User: What surface does this minibinder cover on its target, a UpxY family transcription antiterminator from Porphyromonas?

Target: MVDERRWMVAYTKMHHERKVVERLKAQGIECFAPITREVRQWSDRKKLAEHLVVSMTIFTRVNEAERLLVLQDPSVSYYMMDRATKGLAVVPEEQIRAFRLMLACSEGPVTINPNLLAPGDQVEVMEGPLKGVVGQFANYKGKGVLSIHIEALGFASVEISAELVRSIG

Starting binder: EPFTPEQSRRFREAEIALHEAVMASRREEVARILAGMKDRRDRRLLRYIFAFLMRRFGRDRGLLAFAQ

The two are predicted to dock like this:
């Protein structure tokens, strides 16, 4: 019986993340690199720049046969382990969906941290491009911060107005 | 060439065991895992992973000899 596809995390050589993703997609593998876009001010104009939120890391939605194909890519190092389970890390679909929304839609910087920046309340985003995302909301250094858990990686965080979230429990 | 479900499962078990053995600096267990993989393609992949693990996490200089 073929295993179901699950989101798993592969490490790559530095600066090869995009090229690996391009090659894997050409092989029919669903995957992405954690890239966000930011506007940078240069003199009296603005320029859109892309950057990796976490380097040397890609996300692949694979069954085991596909996972082994990924490992054969010359720039793929190995798959991330989950210290808690002592097995290969698997990221739940809803966490990937929320993370991809943050990467695509956040107006401010997206950061990854191994721990929460501050203790917070469970919330749901009620409005805006992140509507429906569930995470933890806290005041951190005078700003509202929404954090979502990403299995094995820690927490992805963005600045968000408290008015856009609702405490759920 | 495609992996069978059995080949994939065996490789994953060896992959996890290798990771743990490298992190624990269990040199003889690393050697056993690498030598026990019969399939040539699987053995090459496992040695490649071992080399990357050693570069990132290796603290036992004796383990580096297996990357040669």
């Amino acid at each position: 019986m073929v295993d179901e596809r699950r989101w798993m995390v592969a490490y790559t050589k530095m600066h090869h993340e995009r090229k690996v993703v391009e090659r894997l997609k050409a092989q029919g593998i669903e995957c992405f690199a954690p890239i966000t876009r930011e506007v940078r001010q240069w003199s009296d104009r603005k320029k859109l720049a892309e950057h990796l939120v976490v380097s040397m890391t890609i996300f692949t939605r694979v069954n085991e046969a596909e996972r082994l194909l990924v490992l054969q890519d010359p720039s793929v190092s190995y798959y991330m382990m989950d210290r808690a389970t002592k097995g290969l890390a698997v990221v739940p679909e809803e966490q990937i969906r929320a993370f991809r929304l943050m990467l695509a839609c956040s107006e401010g910087p997206v950061t990854i941290n191994p721990n929460l920046l501050a203790p917070g309340d469970q919330v749901e985003v009620m409005e805006g491009p992140l509507k429906g995302v569930v995470g933890q909301f806290a005041n951190y250094k005078g700003k509202g911060v929404l954090s979502i858990h990403i299995e094995a990686l820690g927490f992805a965080s963005v600045e968000i107005s408290a008015e856009l979230v609702r405490s759920i429990g | 060439e495609p992996f069978t479900p059995e080949q994939s499962r065996r490789f994953r078990e060896a992959e996890i065991a290798l990771h743990e053995a490298v992190m624990a600096s269990r040199r003889e267990e690393v050697a056993r895992i690498l030598a026990g993989m019969k399939d040539r393609r699987d053995r090459r992949l496992l040695r490649y992973i071992f080399a990357f693990l050693m570069r990132r996490f290796g603290r036992d200089r004796g383990l580096l000899a297996f990357a040669q």

Advisor: It covers a helical face running from Glu64 to Gln72, a strand bearing Ser77 and Tyr78, and loop residues including Met81 and Leu88. This target surface is largely hydrophobic, with charges at Glu64 and Arg67. The 68-residue binder meets it mainly through helices 1 and 3. All structures and binding effects here are computed, and would need experiments to confirm them.

User: What does tyrosine in place of the binder's Phe11 do?

Advisor: It ranks far worse than the start. Phe11, in helix 1, rests against target Leu68, whereas the variant has no reliably predicted pose. The added hydroxyl may be hard to accommodate in nonpolar surroundings.

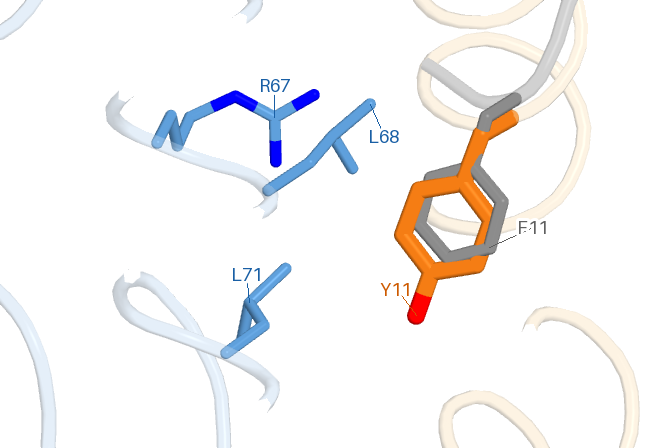
Tyrosine in place of Phe11, with the old side chain gray, the new one orange, and target Arg67, Leu68 and Leu71 blue. Here and below, any dashes link polar atoms that lie close in one sampled model; only those that persist from model to model count as bonds in the text.

User: And leucine in place of Ile49?

Advisor: Predicted affinity falls steeply. Ile49, in helix 3, fits against target Leu71 and Tyr78, and with leucine the binder cannot be placed with confidence. The two are isomers, so shape probably matters here.

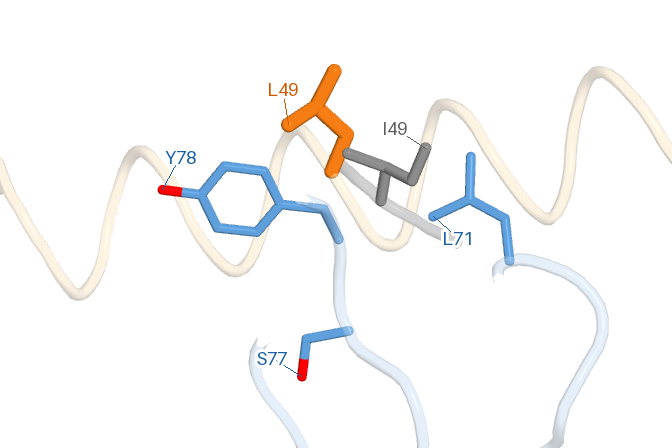
Leucine in place of Ile49, beside target Leu71, Ser77 and Tyr78.

User: What about methionine in place of Phe3?

Advisor: It comes out far behind in the prediction. Phe3 reaches from a loop to target Leu68, but the variant's docking is uncertain. A flexible chain may cover that leucine less well than a flat ring.

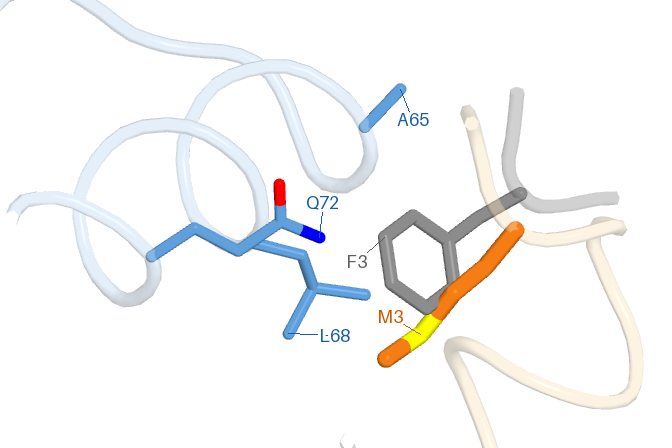
Methionine in place of Phe3, near target Ala65, Leu68 and Gln72.

User: How does alanine in place of Phe52 fare?

Advisor: It ranks far better and becomes the best design so far. From helix 3, alanine touches target Ser77 and Tyr78 as phenylalanine does, and binder His19 now reaches Tyr78 too. Removing the bulky ring plausibly lets the binder settle more snugly against the strand.

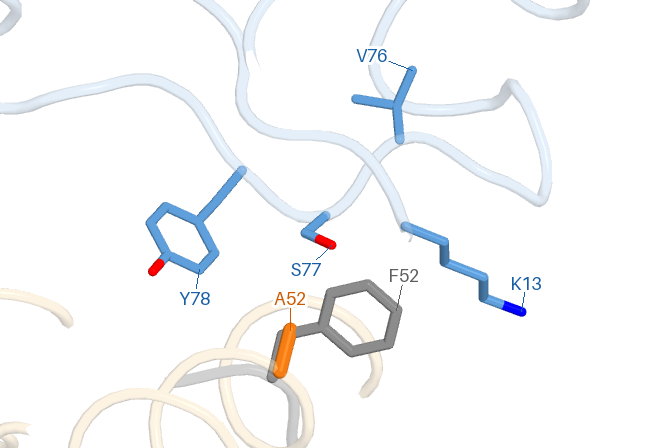
Alanine in place of Phe52, facing target Val76, Ser77 and Tyr78.

User: Keeping Ala52, what about alanine in place of Arg12, valine in place of Leu45 and glutamine in place of Leu53?

Advisor: The combination is far inferior by the score. Beforehand, Arg12 in helix 1 forms a salt bridge with target Glu64 and touches Leu88. In helix 3, Leu45 meets target Leu71 and Gln72, and Leu53 meets target Tyr78. No dependable complex emerges afterward. Lost charge pairing and poorer hydrophobic packing could both contribute, but no mutation can be singled out.

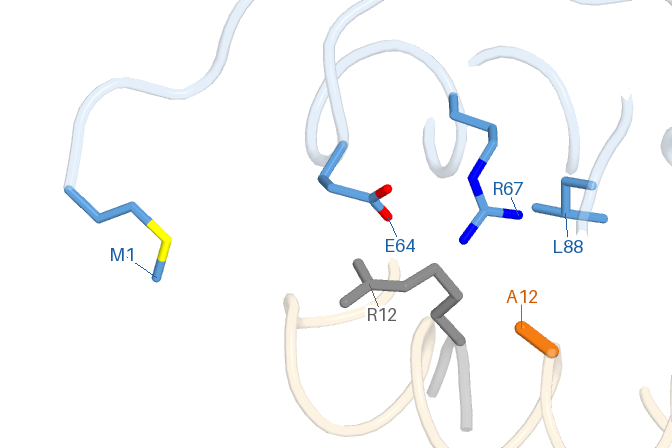
Alanine in place of Arg12, near target Glu64, Arg67 and Leu88.

User: What happens with valine in place of Arg56?

Advisor: It ranks worse than the best design so far. Arg56, in helix 3, lies against target Tyr11, while valine only grazes target Tyr78. Its short, branched side chain may lack reach or suit the helix poorly.

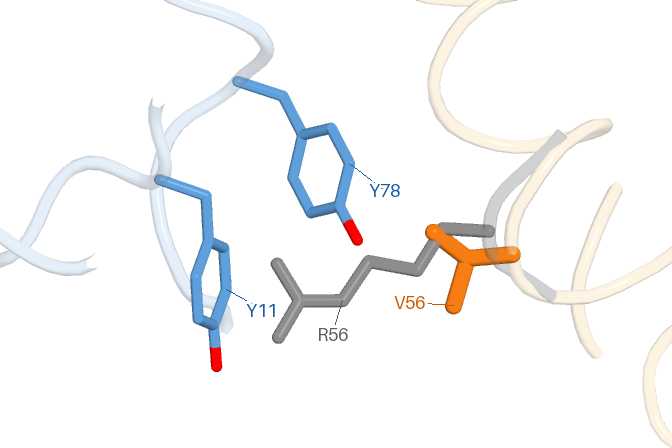
Valine in place of Arg56, with target Tyr11 and Tyr78.

User: And methionine in place of Arg56?

Advisor: The prediction is about level, so arginine stays. Methionine also gives up target Tyr11 and just brushes Tyr78, so neither that lost contact nor the lost charge alone explains valine's result. A long, helix-friendly side chain may be enough.

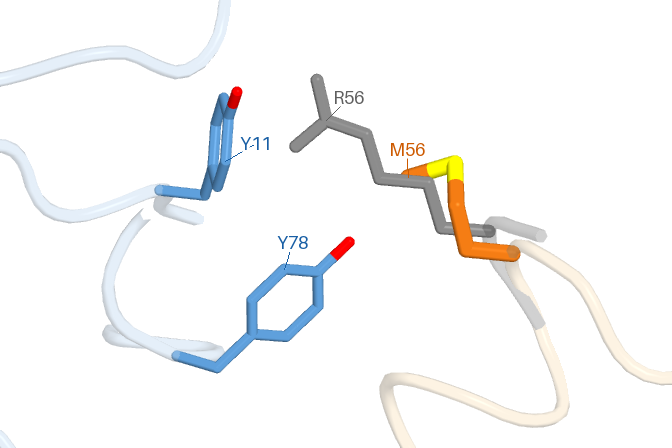
Methionine in place of Arg56, with target Tyr11 and Tyr78.

User: What does phenylalanine in place of Glu15 do?

Advisor: Predicted affinity falls sharply. Glu15, in helix 1, forms a salt bridge with target Arg67 and contacts Leu88. The variant has no trustworthy pose, perhaps because the ring adds bulk while depriving Arg67 of its negative partner.

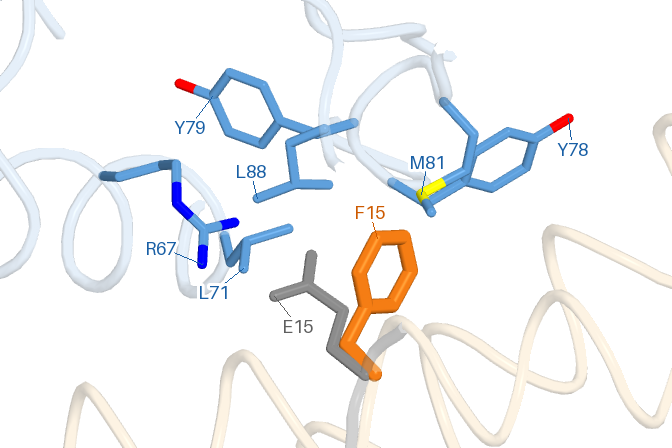
Phenylalanine in place of Glu15, overlaid on the earlier design's pose near target Arg67, Met81 and Leu88.

User: And tryptophan in place of Glu15?

Advisor: It too ranks far worse, with no convincing placement. Tryptophan can donate a hydrogen bond, but cannot replace the charge pairing with target Arg67.

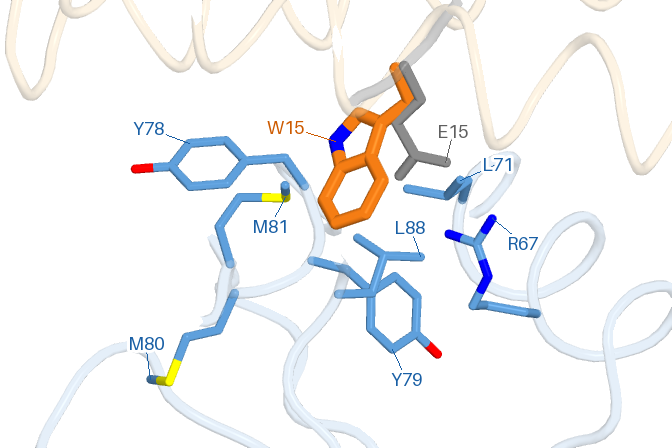
Tryptophan in place of Glu15, overlaid on the earlier design's pose near target Arg67, Tyr79 and Met81.

User: How about lysine in place of Tyr48?

Advisor: It comes out ahead in the prediction and is carried forward with Ala52. Tyr48, in helix 3, hydrogen-bonds to the backbone of target Pro74 in the starting design, but has no consistent partner in the Ala52 design. Lysine bonds to the backbone of target Leu71, Asp73 and Val76. Carbonyl oxygens are often exposed where a helix ends, which probably suits its positive tip.

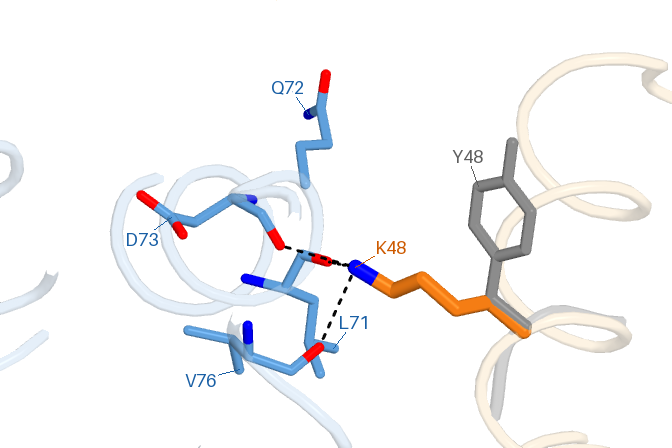
Lysine in place of Tyr48, beside target Leu71, Gln72, Asp73 and Val76.

User: What comes of glutamate in place of Leu64?

Advisor: It ranks about the same and is not kept in this round. Neither side chain at this helix 4 position steadily touches the target. Binder Ile49 loses contact with target Leu71, at no evident cost.

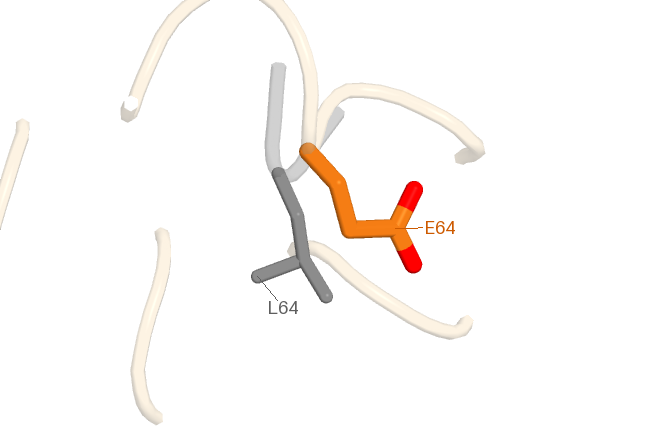
Glutamate in place of Leu64, with no target residue close enough to draw.

User: With Lys48 present, how does tryptophan in place of Glu15 fare?

Advisor: It is far inferior by the score. Glu15 still pairs with target Arg67 in the best design so far, and the variant again lacks a reliable pose. Lys48 apparently cannot compensate.

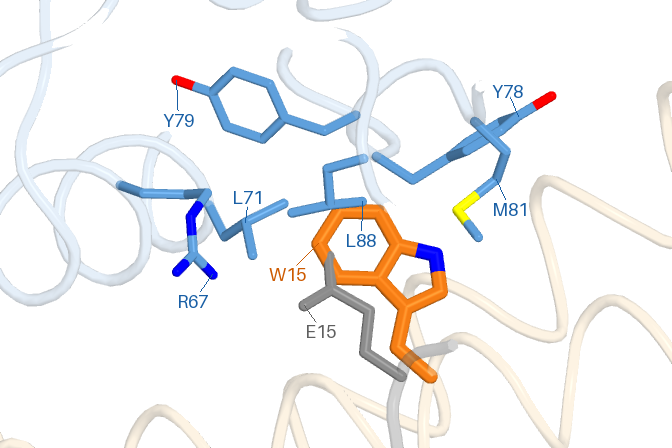
Tryptophan in place of Glu15, near target Arg67, Tyr78 and Met81.

User: What about a round with leucine in place of Asp42, glutamate in place of Leu64 and valine in place of Phe66?

Advisor: Predicted affinity rises, and all three join the best design so far. Asp42, in helix 3, has no steady target contact, while leucine skims target Leu68. Positions 64 and 66, in helix 4, make no lasting contact before or after. Binder Glu15 gains contact with target Meth81's side of the site, and binder Ile49 loses target Leu71. Glu64 alone is neutral, which hints at the other mutations or the combination, but these contacts do not clearly explain the gain.

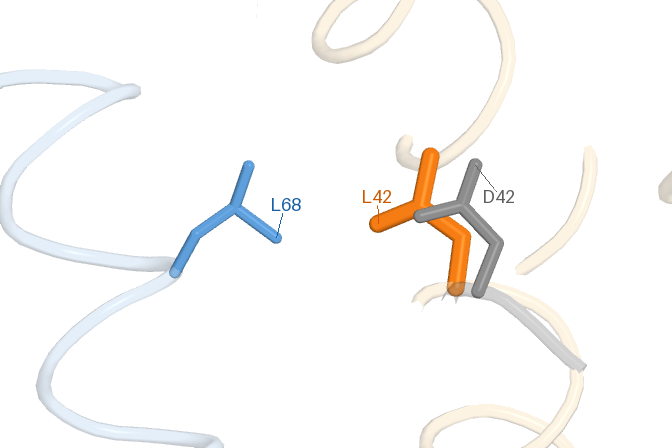
Leucine in place of Asp42, near target Leu68.

User: And leucine in place of Glu15, phenylalanine in place of His19 and threonine in place of Lys48?

Advisor: That set comes out far behind in the prediction. Beforehand, Glu15 pairs with target Arg67, His19 in helix 1 lies against target Tyr78 and Met81, and Lys48 bonds to the target backbone. The variant's placement is unresolved. Losing both charged anchors is a likely cause, though the effects cannot be separated.

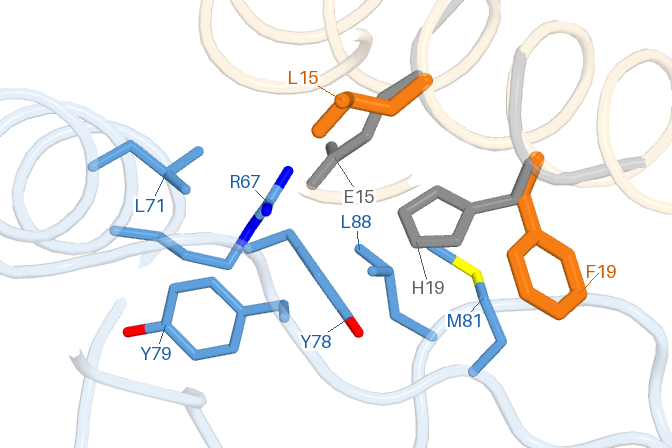
Leucine in place of Glu15 and phenylalanine in place of His19, overlaid on the earlier design's pose near target Arg67, Tyr78 and Met81.

User: What about alanine in place of Glu15, phenylalanine in place of Ile16 and methionine in place of Leu53?

Advisor: Together they rank far worse. Ala15 loses the salt bridge and scarcely reaches target Met81. Phe16, in helix 1, keeps isoleucine's contacts with target Met81 and Gly87 and adds Arg83 and Lys86, while Met53 still meets target Tyr78. Binder His19 loses that tyrosine, and binder Arg12 presses against target Glu64 and the like-charged Arg67. Poorer electrostatics may outweigh the extra packing.

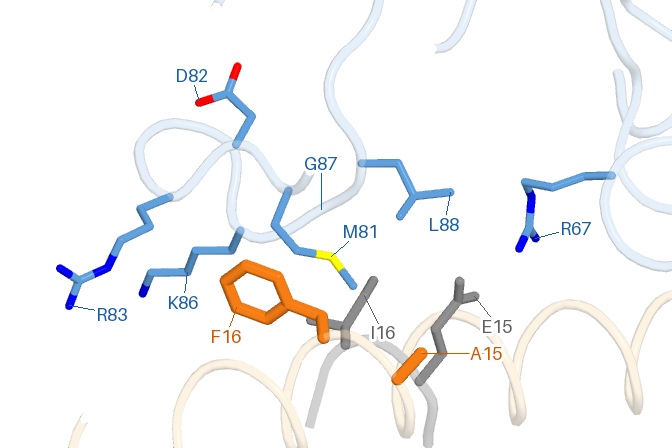
Phenylalanine in place of Ile16 and alanine in place of Glu15, near target Arg67, Met81, Arg83 and Lys86.

User: How does methionine in place of Leu45 do?

Advisor: Predicted affinity is essentially unchanged, so leucine stays. Leucine touches target Gln72, and methionine adds Leu68 and Leu71 on the same target helix, so broader contact need not improve the ranking.

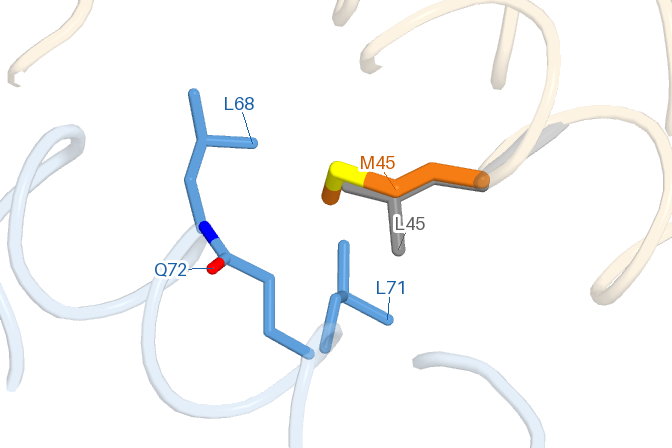
Methionine in place of Leu45, against target Leu68, Leu71 and Gln72.

User: Which design ranks best overall, and what does this target want?

Advisor: The best carries Leu42, Lys48, Ala52, Glu64 and Val66. It ranks far better than the start, with a confidently predicted interface.

Its sequence: EPFTPEQSRRFREAEIALHEAVMASRREEVARILAGMKDRRLRRLLRKIFAALMRRFGRDRGLEAVAQ

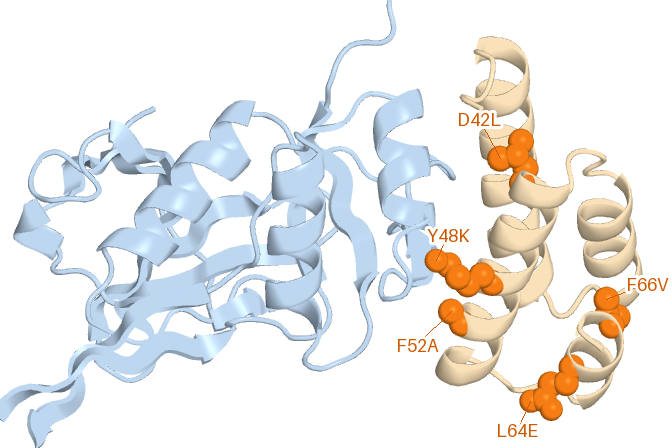
The final complex, with the target pale blue, the binder pale orange and side chains that differ from the start as orange spheres.

On binder helix 3, the predictions favor a small residue at 52 against target Ser77 and Tyr78, lysine at 48 for the target backbone, and isoleucine at 49 against Tyr78. Methionine is tolerated at 45 and 56. Elsewhere they favor phenylalanines at 3 and 11 over target Leu68, and glutamate at 15 opposite target Arg67. Binder Arg12, Ile16, His19 and Leu53 complete the interface, though none is tested alone.

The predictions argue against a bulky ring at 52, valine at 56 and uncharged replacements for Glu15, and show that even conservative swaps at 3, 11 and 49 can be costly.